# Minibinder mutations against a dipeptide ABC transporter

The target was the ATP-binding protein of a dipeptide ABC transporter from Bacillales, or possibly one domain of it.

Target sequence: MGTEQSTVLRVRDLHVQVNNQKGHSTLVQDINFDLKRGQVLGLIGESGCGKTVTSMSILQTLDPKTTKVEGSIALRGRELNGLADKEMRKIRGKDIAYIMQNPMNAFTPVFTIGQQMTESIRSHTSFSKKQAKELATEALHHVNLPHPAKLLHSYPFQLSGGMLQRVMIAIASCLKPAILIADEPTTALDVYNQKTVLKYLDGMRSDFGTAILLISHDLGVIAEMADEVAVMQNGRIVENRDVFQLFDEPKHEYTKKLLSARLTLPVDQLAT

Starting minibinder sequence: LIFPLPKERQERYRRLNARLERLLEKYAGSYTPETDPAIVEAIARDLKENFPDDFNDDNFEELKPVVRQLMLIHAAQ

The two are predicted to dock like this:
Amino acid sequence: MGTEQSTVLRVRDLHVQVNNQKGHSTLVQDINFDLKRGQVLGLIGESGCGKTVTSMSILQTLDPKTTKVEGSIALRGRELNGLADKEMRKIRGKDIAYIMQNPMNAFTPVFTIGQQMTESIRSHTSFSKKQAKELATEALHHVNLPHPAKLLHSYPFQLSGGMLQRVMIAIASCLKPAILIADEPTTALDVYNQKTVLKYLDGMRSDFGTAILLISHDLGVIAEMADEVAVMQNGRIVENRDVFQLFDEPKHEYTKKLLSARLTLPVDQLAT
Amino acid sequence: LIFPLPKERQERYRRLNARLERLLEKYAGSYTPETDPAIVEAIARDLKENFPDDFNDDNFEELKPVVRQLMLIHAAQ
């Protein structure tokens, strides 16, 4: 129904500041964007430009002792900024899922996959241990992992990086979140596993209407997956446009530099 | 999965991971994979003492083989 029903996340005037023993720093400022149902928004920029800080602000996971988050972060009209942790716990992992870059860093090596999946599910639901185990098994099956019940008893170090990535996707998708934040989801993967991950992400938006905030430095990934692209520099979004317009007609000088530096010599332009 | 757990659990698991890495490194130079159950016992006991919410008498014996496998992997590097 109109534009209001298509918007899942509305970020307005987001400012994040850190205050530590070295003094005060502004990490991001004046951040504004929307995520729409079934939309992929690519978020690009150099390392340290504020992409992860923006993600952590949405999730409300920044340390409140050292960081101040100002502005509005509304999930389906509900303000998230300043929610008590008890209330945010009902949202994290259920309504907003997160995939981190290195899957090994997402797991605690002394606990089984099953222990960690069921703990995550139960942290965000009222499921019993048995219900959580059943959902975890189903989730592993959906990402085409063999012998899901056996995998629940495996430790993270017993799985390949590609298998761990699929486990991470399985738990991120199993509660059918409104939003997925995917932080460099393919950067550490070979070409085959990269293609597989992107296929599962595409399935989430097409099958469940999940909105995806896709953080990647790989312009090929962005070109393949994103509908719109937001370009970050020095804690600010300097350009946010349709993916085709961004690649064909970049406006901001930083965007032009980023695209020319990241796009190696196009074969078509050299082959004549 | 560390995220999306409550903050206290995330912080505890980050401390656990950091301590485990330090213990594996501490013993790497003196570890023989098949012959040194004393190192596995020492690491497992340290984890139990420092992370009592996660490790107790009921699961201590299950922790040892996991620690052993992590030591073997770490020592092979």
């Amino acid at each position: 129904m109109g534009t209001e029903q298509s918007t899942v996340l509305r970020v307005r005037d987001l400012h994040v500041q850190v205050n530590n023993q070295k003094g005060h720093s502004t990490l991001v400022q004046d951040i504004n964007f929307d995520l729409k149902r079934g939309q992929v928004l690519g978020l690009i920029g150099e390392s340290g430009c504020g992409k992860t800080v923006t993600s952590m602000s949405i999730l409300q996971t920044l340390d409140p002792k050292t960081t101040k988050v100002e502005g509005s972060i509304a999930l389906r009209g509900r303000e998230l900024n300043g929610l008590a942790d008890k209330e945010m716990r009902k949202i994290r992992g259920k309504d907003i899922a997160y995939i981190m870059q290195n899957p090994m860093n997402a797991f605690t090596p002394v606990f089984t996959i099953g222990q960690q999946m069921t703990e995550s599910i139960r942290s965000h639901t009222s499921f019993s241990k048995k219900q959580a185990k059943e959902l975890a098994t189903e989730a592993l099956h959906h990402v085409n992992l063999p012998h899901p019940a056996k995998l629940l008893h495996s430790y993270p170090f017993q799985l390949s990086g590609g298998m761990l990535q699929r486990v991470m996707i399985a738990i991120a998708s199993c509660l059918k979140p409104a939003i997925l934040i995917a932080d460099e989801p393919t950067t550490a993967l070979d070409v085959y596993n990269q293609k597989t991950v992107l296929k599962y992400l595409d399935g989430m938006r097409s099958d469940f209407g999940t909105a995806i905030l896709l953080i990647s430095h790989d312009l090929g990934v962005i070109a393949e997956m994103a509908d719109e692209v937001a370009v970050m520099q020095n804690g600010r979004i300097v350009e946010n446009r349709d993916v085709f317009q961004l690649f064909d007609e970049p406006k901001h000088e930083y965007t032009k530099k980023l695209l020319s530096a990241r796009l190696t010599l196009p074969v078509d332009q050299l082959a004549t | 999965l560390i995220f999306p757990l409550p903050k206290e659990r995330q912080e505890r698991y980050r401390r656990l991971n950091a301590r485990l890495e330090r213990l594996l490194e501490k013993y790497a130079g003196s570890y023989t994979p098949e012959t040194d159950p004393a190192i596995v016992e020492a690491i497992a006991r340290d984890l139990k003492e420092n992370f009592p919410d996660d490790f107790n008498d009921d699961n201590f014996e299950e922790l040892k083989p996991v620690v052993r496998q992590l030591m073997l992997i770490h020592a092979a590097q």

All structures and binding effects described here were computed, and however reasonable they look, none was measured.

## Valine 66 to arginine

The first candidate changed the binder's valine 66 to arginine and scored far below the starting design. From the third helix, Val66 had packed against the target's Val110, Tyr155 and Phe157. The mutant could not be placed reliably on the target, so its contacts were unknown. A long, charged side chain probably fitted poorly among these largely nonpolar neighbors.

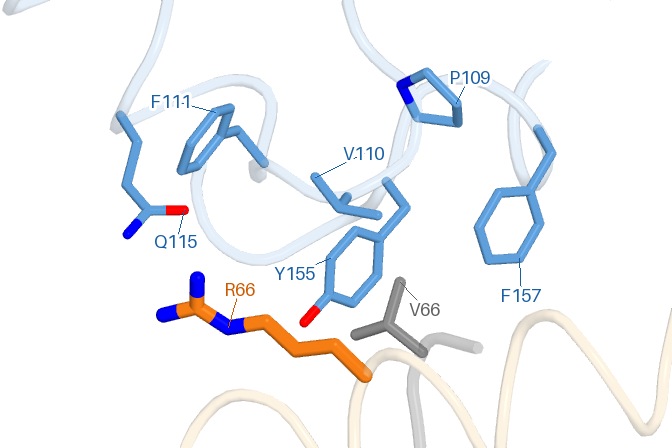
Valine 66 to arginine near the target's Val110, Tyr155 and Phe157, with the old side chain in gray, the new one in orange and target residues in blue. Throughout, dashed lines are the polar contacts of just the one model drawn; the text goes by what most predictions agree on, which may be fewer bonds.

## Proline 4 to serine

Mutating proline 4 to serine, in the binder's N-terminal loop, was predicted to be neutral. Pro4 had rested against the target's Arg92, Gly93 and His124, with its backbone hydrogen-bonded to His124. Serine kept that bond and exchanged the packing for a hydrogen bond to the target's Ser120, while the binder's first three residues picked up some packing. Gains and losses seemed to cancel, and the starting design was retained.

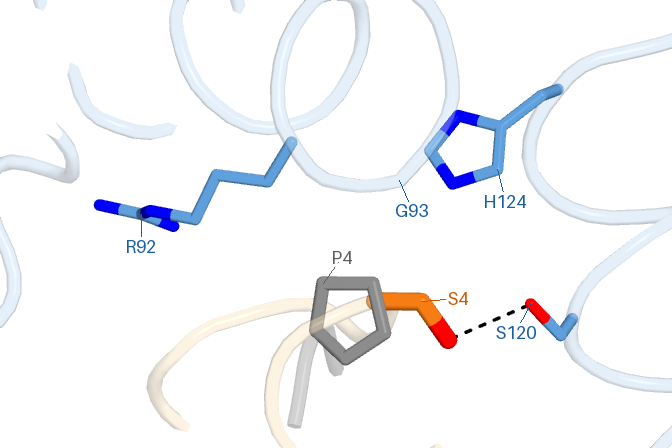
Proline 4 to serine, with the target's Arg92, Gly93, Ser120 and His124.

## Proline 4 to aspartate

With proline 4 changed to aspartate, the modelled interface improved. Like serine, Asp4 kept the backbone bond to the target's His124 and hydrogen-bonded to its Ser120, but it also packed against both residues. Combining a polar bond with close packing may have been its advantage. This candidate became the best design so far.

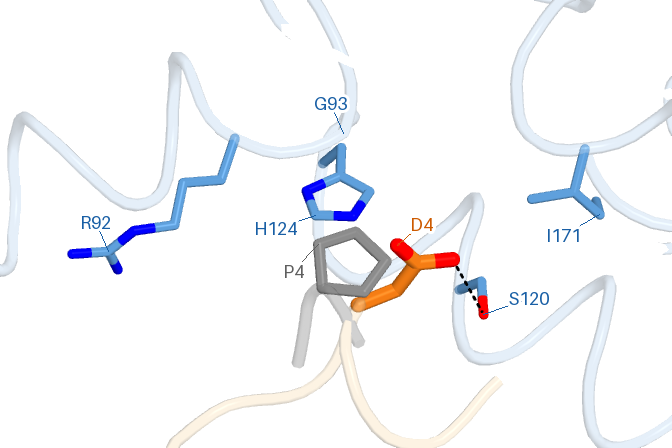
Proline 4 to aspartate, with the target's Arg92, Ser120 and His124.

## Isoleucine 2 to methionine and leucine 20 to tryptophan

Computed binding went down sharply when isoleucine 2 to methionine was combined with leucine 20 to tryptophan. In the binder's N-terminal loop, Ile2 had packed on the target's Phe107 and formed a backbone-to-backbone hydrogen bond with its Ala106. Leu20, in the first helix, had only grazed the target's Pro109 and Val110. No trustworthy complex emerged. Tryptophan may have been too bulky, or methionine too flexible, but neither was tested alone, and both were dropped.

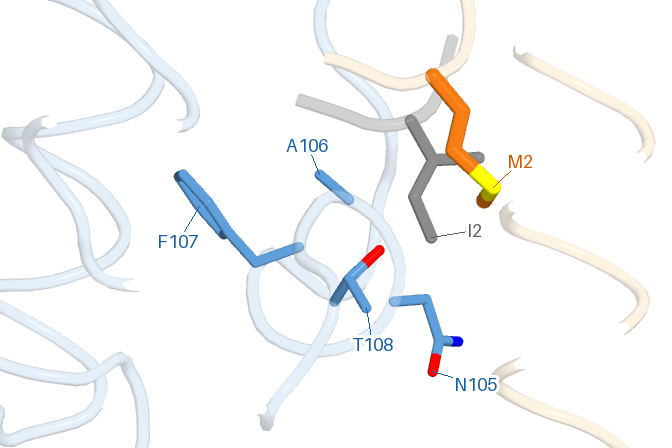
Isoleucine 2 to methionine, with the target's Ala106 and Phe107.

## Leucine 16 to arginine

The next candidate, leucine 16 to arginine, scored far below the best design so far. Leu16, in the binder's first helix, had lain against the target's Val110, whereas the arginine mutant had no dependable bound arrangement. The likely problem was a charge placed against a hydrophobic surface, so leucine stayed.

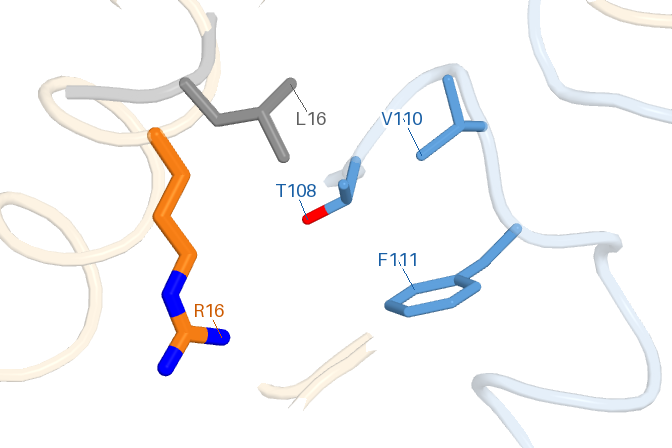
Leucine 16 to arginine, with the target's Thr108, Val110 and Phe111.

## Leucine 1 to tryptophan and aspartate 4 to serine

Together, leucine 1 to tryptophan and aspartate 4 to serine were predicted to be deleterious. The binder's Leu1 had nestled among the target's Phe107, Met168 and Ile171, with backbone hydrogen bonds to Gln116 and Ser120. Trp1 packed on the target's Ala106, Phe107, Ser120 and Ile171, but lost Met168 and those bonds. Ser4 kept only packing on the target's His124, and the binder's Ile2 lost its backbone bond to Ala106.

The large ring may have displaced the loop. However, serine had already looked less favorable than aspartate at position 4, so tryptophan could not be assigned the whole loss. Neither mutation was kept.

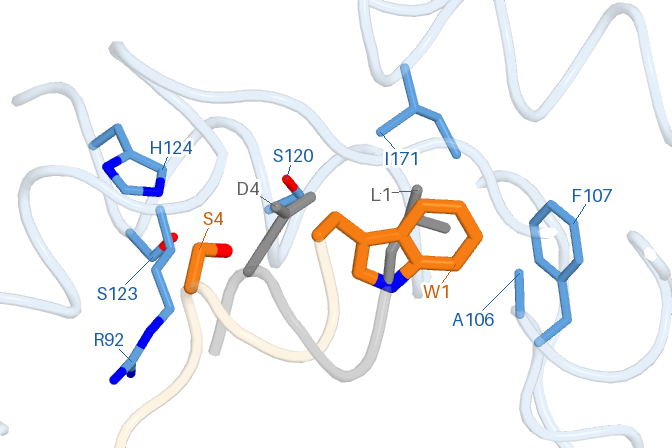
Leucine 1 to tryptophan and aspartate 4 to serine, with the old binder superimposed on the new pose near the target's Phe107, Ser120, His124 and Ile171.

## Proline 6 to phenylalanine and asparagine 17 to lysine

The modelled interface deteriorated severely on changing proline 6 to phenylalanine and asparagine 17 to lysine. The binder's Pro6, just before the first helix, had brushed the target's Arg89 and Ser123, while Asn17, within that helix, had packed on the target's Thr108. The mutant's position was too uncertain to interpret. Lost loop rigidity or a poorly accommodated lysine could each have contributed, and the pair was set aside.

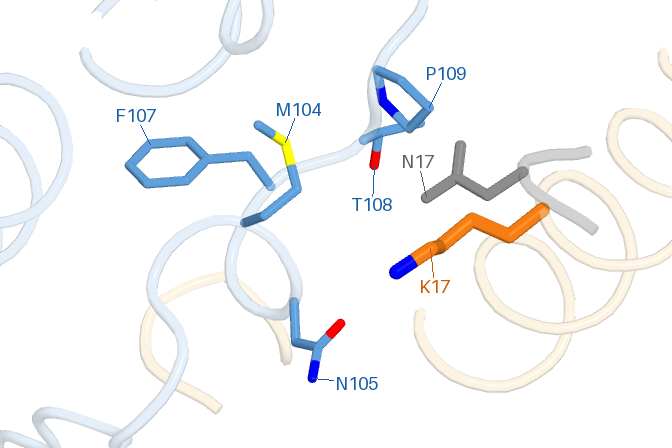
Asparagine 17 to lysine, with the target's Phe107, Thr108 and Pro109.

## Leucine 1 to glutamate and aspartate 4 to asparagine

A candidate carrying leucine 1 to glutamate and aspartate 4 to asparagine scored below the best design so far. Glu1 gave up leucine's hydrophobic contacts and backbone bonds, making only faint contact with the target's Met100 and Asn105. Asn4 kept the backbone bond to the target's His124 and packed on Gly93, but no longer bonded to Ser120.

Between them, the binder's Ile2 lost its backbone bond, and Phe3 shifted from the target's Leu59 and Thr61 to Ala106 and Ile171. A charge at the hydrophobic site of position 1 plausibly unseated the loop, although the two effects could not be separated. Leu1 and Asp4 remained.

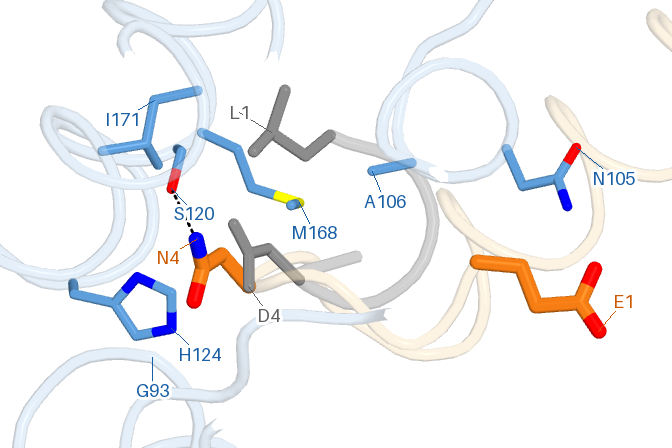
Aspartate 4 to asparagine and leucine 1 to glutamate, with the target's Gly93, Asn105, Ser120, His124 and Ile171.

## Arginine 9 to methionine

Replacing arginine 9 with methionine made computed binding go down. Arg9, in the binder's first helix, had formed a salt bridge with the target's Glu119. Methionine still packed on that residue but offered no complementary charge, which probably explained the decline. The binder also lost Asp4's packing on the target's Ser120 and Gln69's hydrogen bond to the target's Gln158. Arginine was retained.

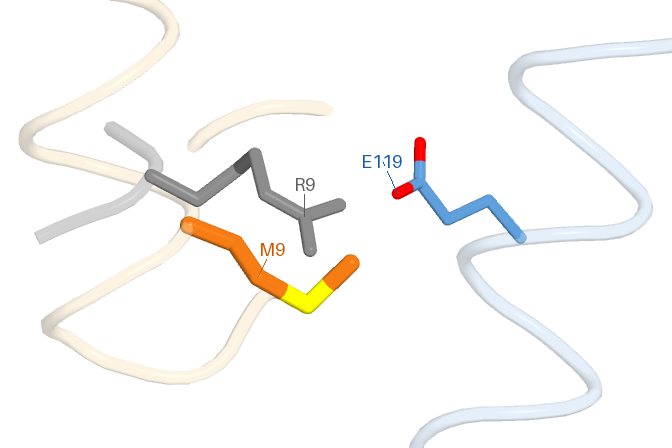
Arginine 9 to methionine, with the target's Glu119.

## Leucine 16 to asparagine

Leucine 16 to asparagine was predicted to be strongly deleterious. The smaller, polar side chain scarcely reached the target's Val110, and new packing between the binder's Lys7 and the target's Asp85 did not compensate. Together with the arginine result, this suggested that position 16 needed a hydrophobic side chain. Leucine again stayed.

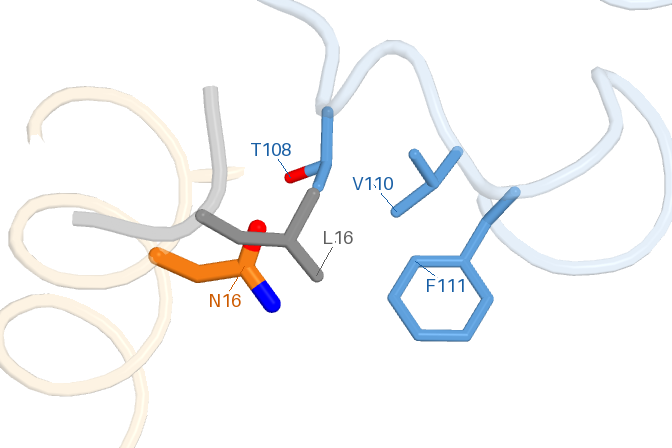
Leucine 16 to asparagine, with the target's Thr108, Val110 and Phe111.

## Proline 37 to glutamate

Computed binding went up when proline 37, in the binder's second helix, was mutated to glutamate. Neither residue made persistent contact with the target, so the interface did not explain the gain. An effect on the helix or on overall charge was possible. Glu37 joined Asp4 in the best design so far.

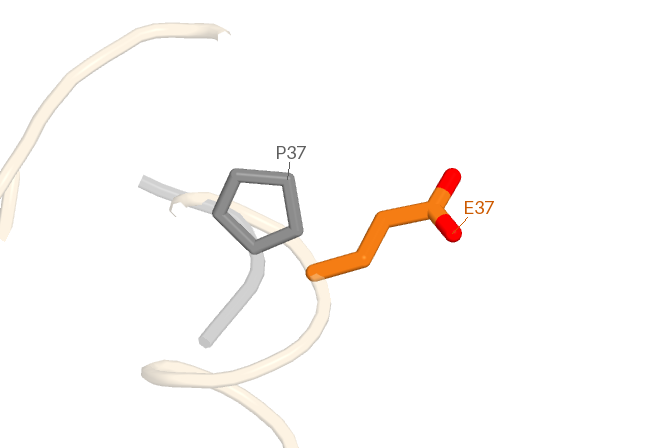
Proline 37 to glutamate, with no target residue close enough to be drawn.

## Tyrosine 13 to leucine and tyrosine 31 to phenylalanine

The pairing of tyrosine 13 to leucine with tyrosine 31 to phenylalanine scored above the best design so far. Tyr13, in the binder's first helix, had packed on the target's Phe111 and Glu119 and hydrogen-bonded to the latter. Leu13 only skimmed the target's Thr108 and Phe111. Binder position 31, in a loop, had no lasting target contact before or after.

The reduced contact did not account for the improvement, and neither mutation could be credited separately. Both were carried forward.

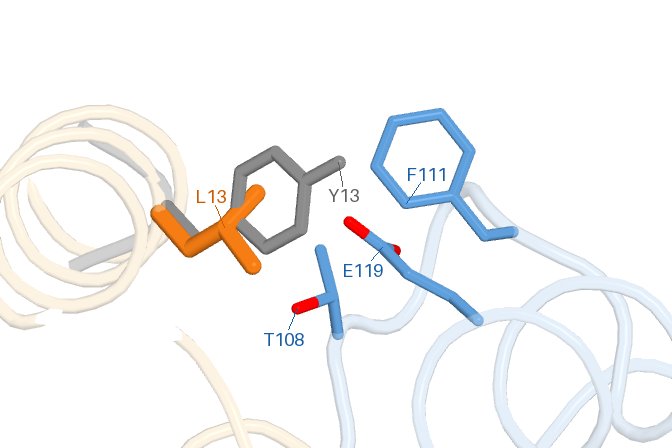
Tyrosine 13 to leucine, with the target's Thr108, Phe111 and Glu119.

## Phenylalanine 3 to histidine

Changing phenylalanine 3 to histidine left computed binding essentially unchanged. Phe3, in the binder's N-terminal loop, had packed against the target's Leu59, Thr61 and Tyr98. Histidine kept only the Tyr98 packing but added a hydrogen bond to that residue's backbone, apparently an even trade. Phenylalanine was kept.

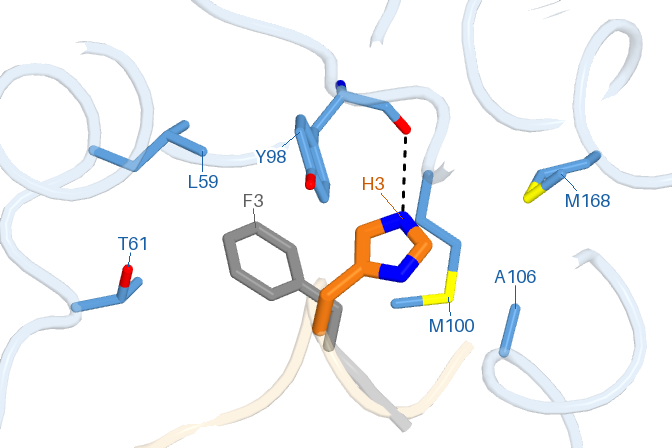
Phenylalanine 3 to histidine, with the target's Leu59, Thr61 and Tyr98.

## Phenylalanine 3 to tryptophan and asparagine 17 to tyrosine

With phenylalanine 3 to tryptophan and asparagine 17 to tyrosine, the modelled interface deteriorated. Trp3 kept the target's Leu59 and Tyr98, lost Thr61, and spread onto Arg92, Gly93, Ala97 and Met100. Tyr17 packed on the target's Pro109 instead of Thr108. The binder's Leu13 and Leu16 gained packing on the target's Phe111 and Val110, respectively, while Asp4 lost its packing on Ser120.

Broader contact thus did not ensure a better prediction. Either larger ring may have strained the fit, and both mutations were discarded.

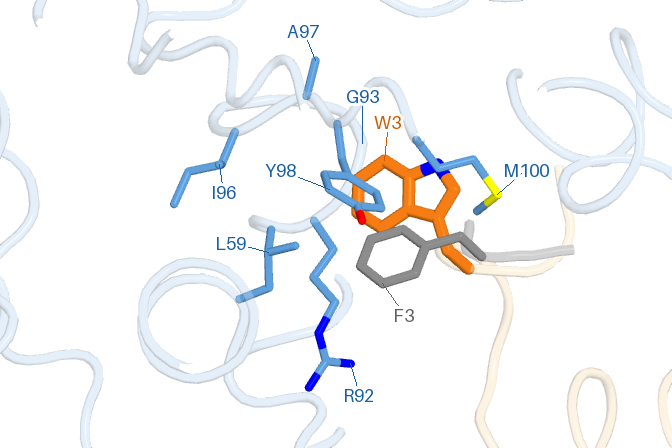
Phenylalanine 3 to tryptophan, with the target's Leu59, Arg92, Gly93, Ala97, Tyr98 and Met100.

## Arginine 9 to asparagine

Arginine 9 to asparagine was predicted to be deleterious and was not adopted. The short, neutral side chain hardly met the target's Glu119, and the hydrogen bond from the binder's Gln69 to the target's Gln158 disappeared again. Since neither methionine nor asparagine could replace arginine, the salt bridge was probably what mattered.

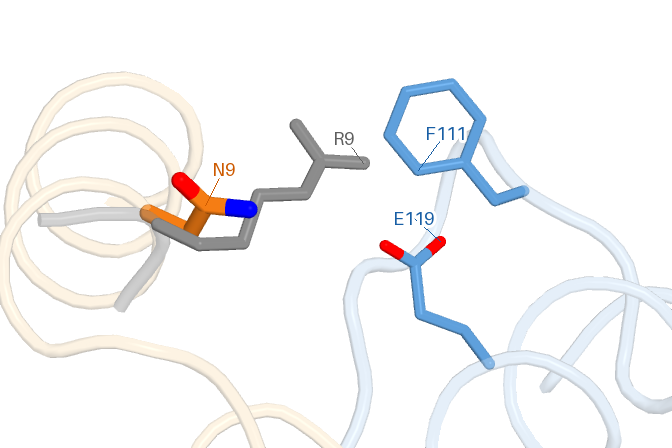
Arginine 9 to asparagine, with the target's Phe111 and Glu119.

## Phenylalanine 55 to tyrosine

Mutating phenylalanine 55 to tyrosine sent computed binding far down. From a binder loop, Phe55 had packed on the target's Val110 and Phe111, but tyrosine made only glancing contact with them. The added hydroxyl may have lacked room or a polar partner in this hydrophobic setting. Phenylalanine remained.

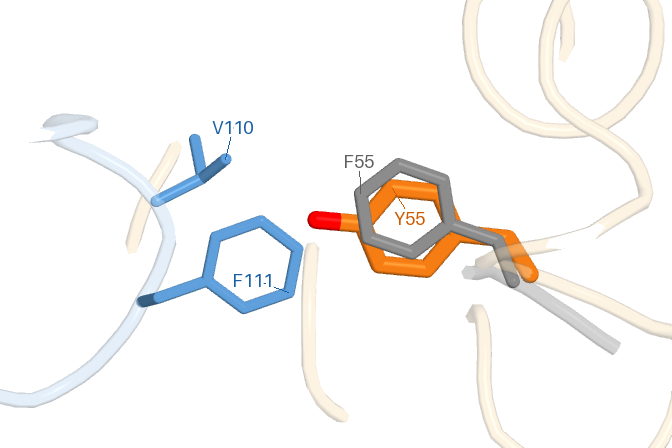
Phenylalanine 55 to tyrosine, with the target's Val110 and Phe111.

## The resulting design

The best design overall combined proline 4 to aspartate, tyrosine 13 to leucine, tyrosine 31 to phenylalanine and proline 37 to glutamate. It scored far above the starting design, and its interface was predicted with confidence.

Final sequence: LIFDLPKERQERLRRLNARLERLLEKYAGSFTPETDEAIVEAIARDLKENFPDDFNDDNFEELKPVVRQLMLIHAAQ

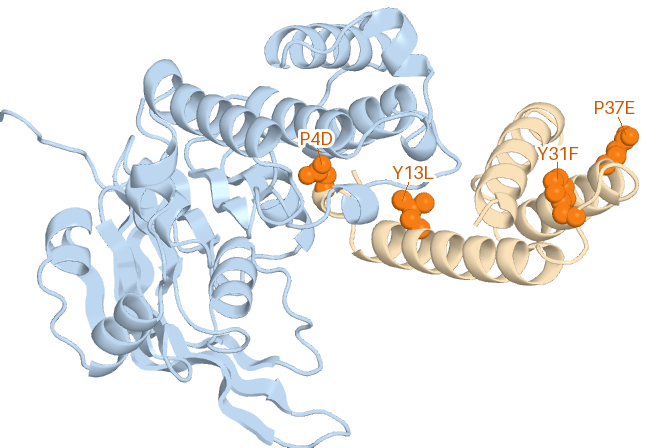
The whole final complex, with the target in pale blue, the binder in pale orange and the side chains that differ from the start as orange spheres.

## What the predictions favored

The predictions favored nonpolar cover for the target's Pro109, Val110, Phe111, Tyr155 and Phe157. The binder supplied it mainly through Leu16, Leu20, Phe55, Leu63, Val66, Leu70 and Ile73, with Gln69 hydrogen-bonded to the target's Gln158 alongside. Charged or polar replacements at positions 16, 55 and 66 were the clearest things to avoid, even when they added only a hydroxyl.

In the binder's N-terminal loop, the preferred arrangement placed Leu1 against the target's Ala106, Phe107 and Met168, and kept Ile2's backbone bonded to Ala106. Position 3 suited a modest ring, phenylalanine or histidine, against the target's Tyr98. Candidates with tryptophan at position 1 or 3, or glutamate at position 1, fared worse, though each carried a second mutation.

Charge was favored where it had a partner: the binder's Asp4 hydrogen-bonded to the target's Ser120 and His124, and its Arg9 paired with the target's Glu119. The predictions also supported keeping Glu37 and the Leu13 and Phe31 pair, although no direct contact explained their benefit.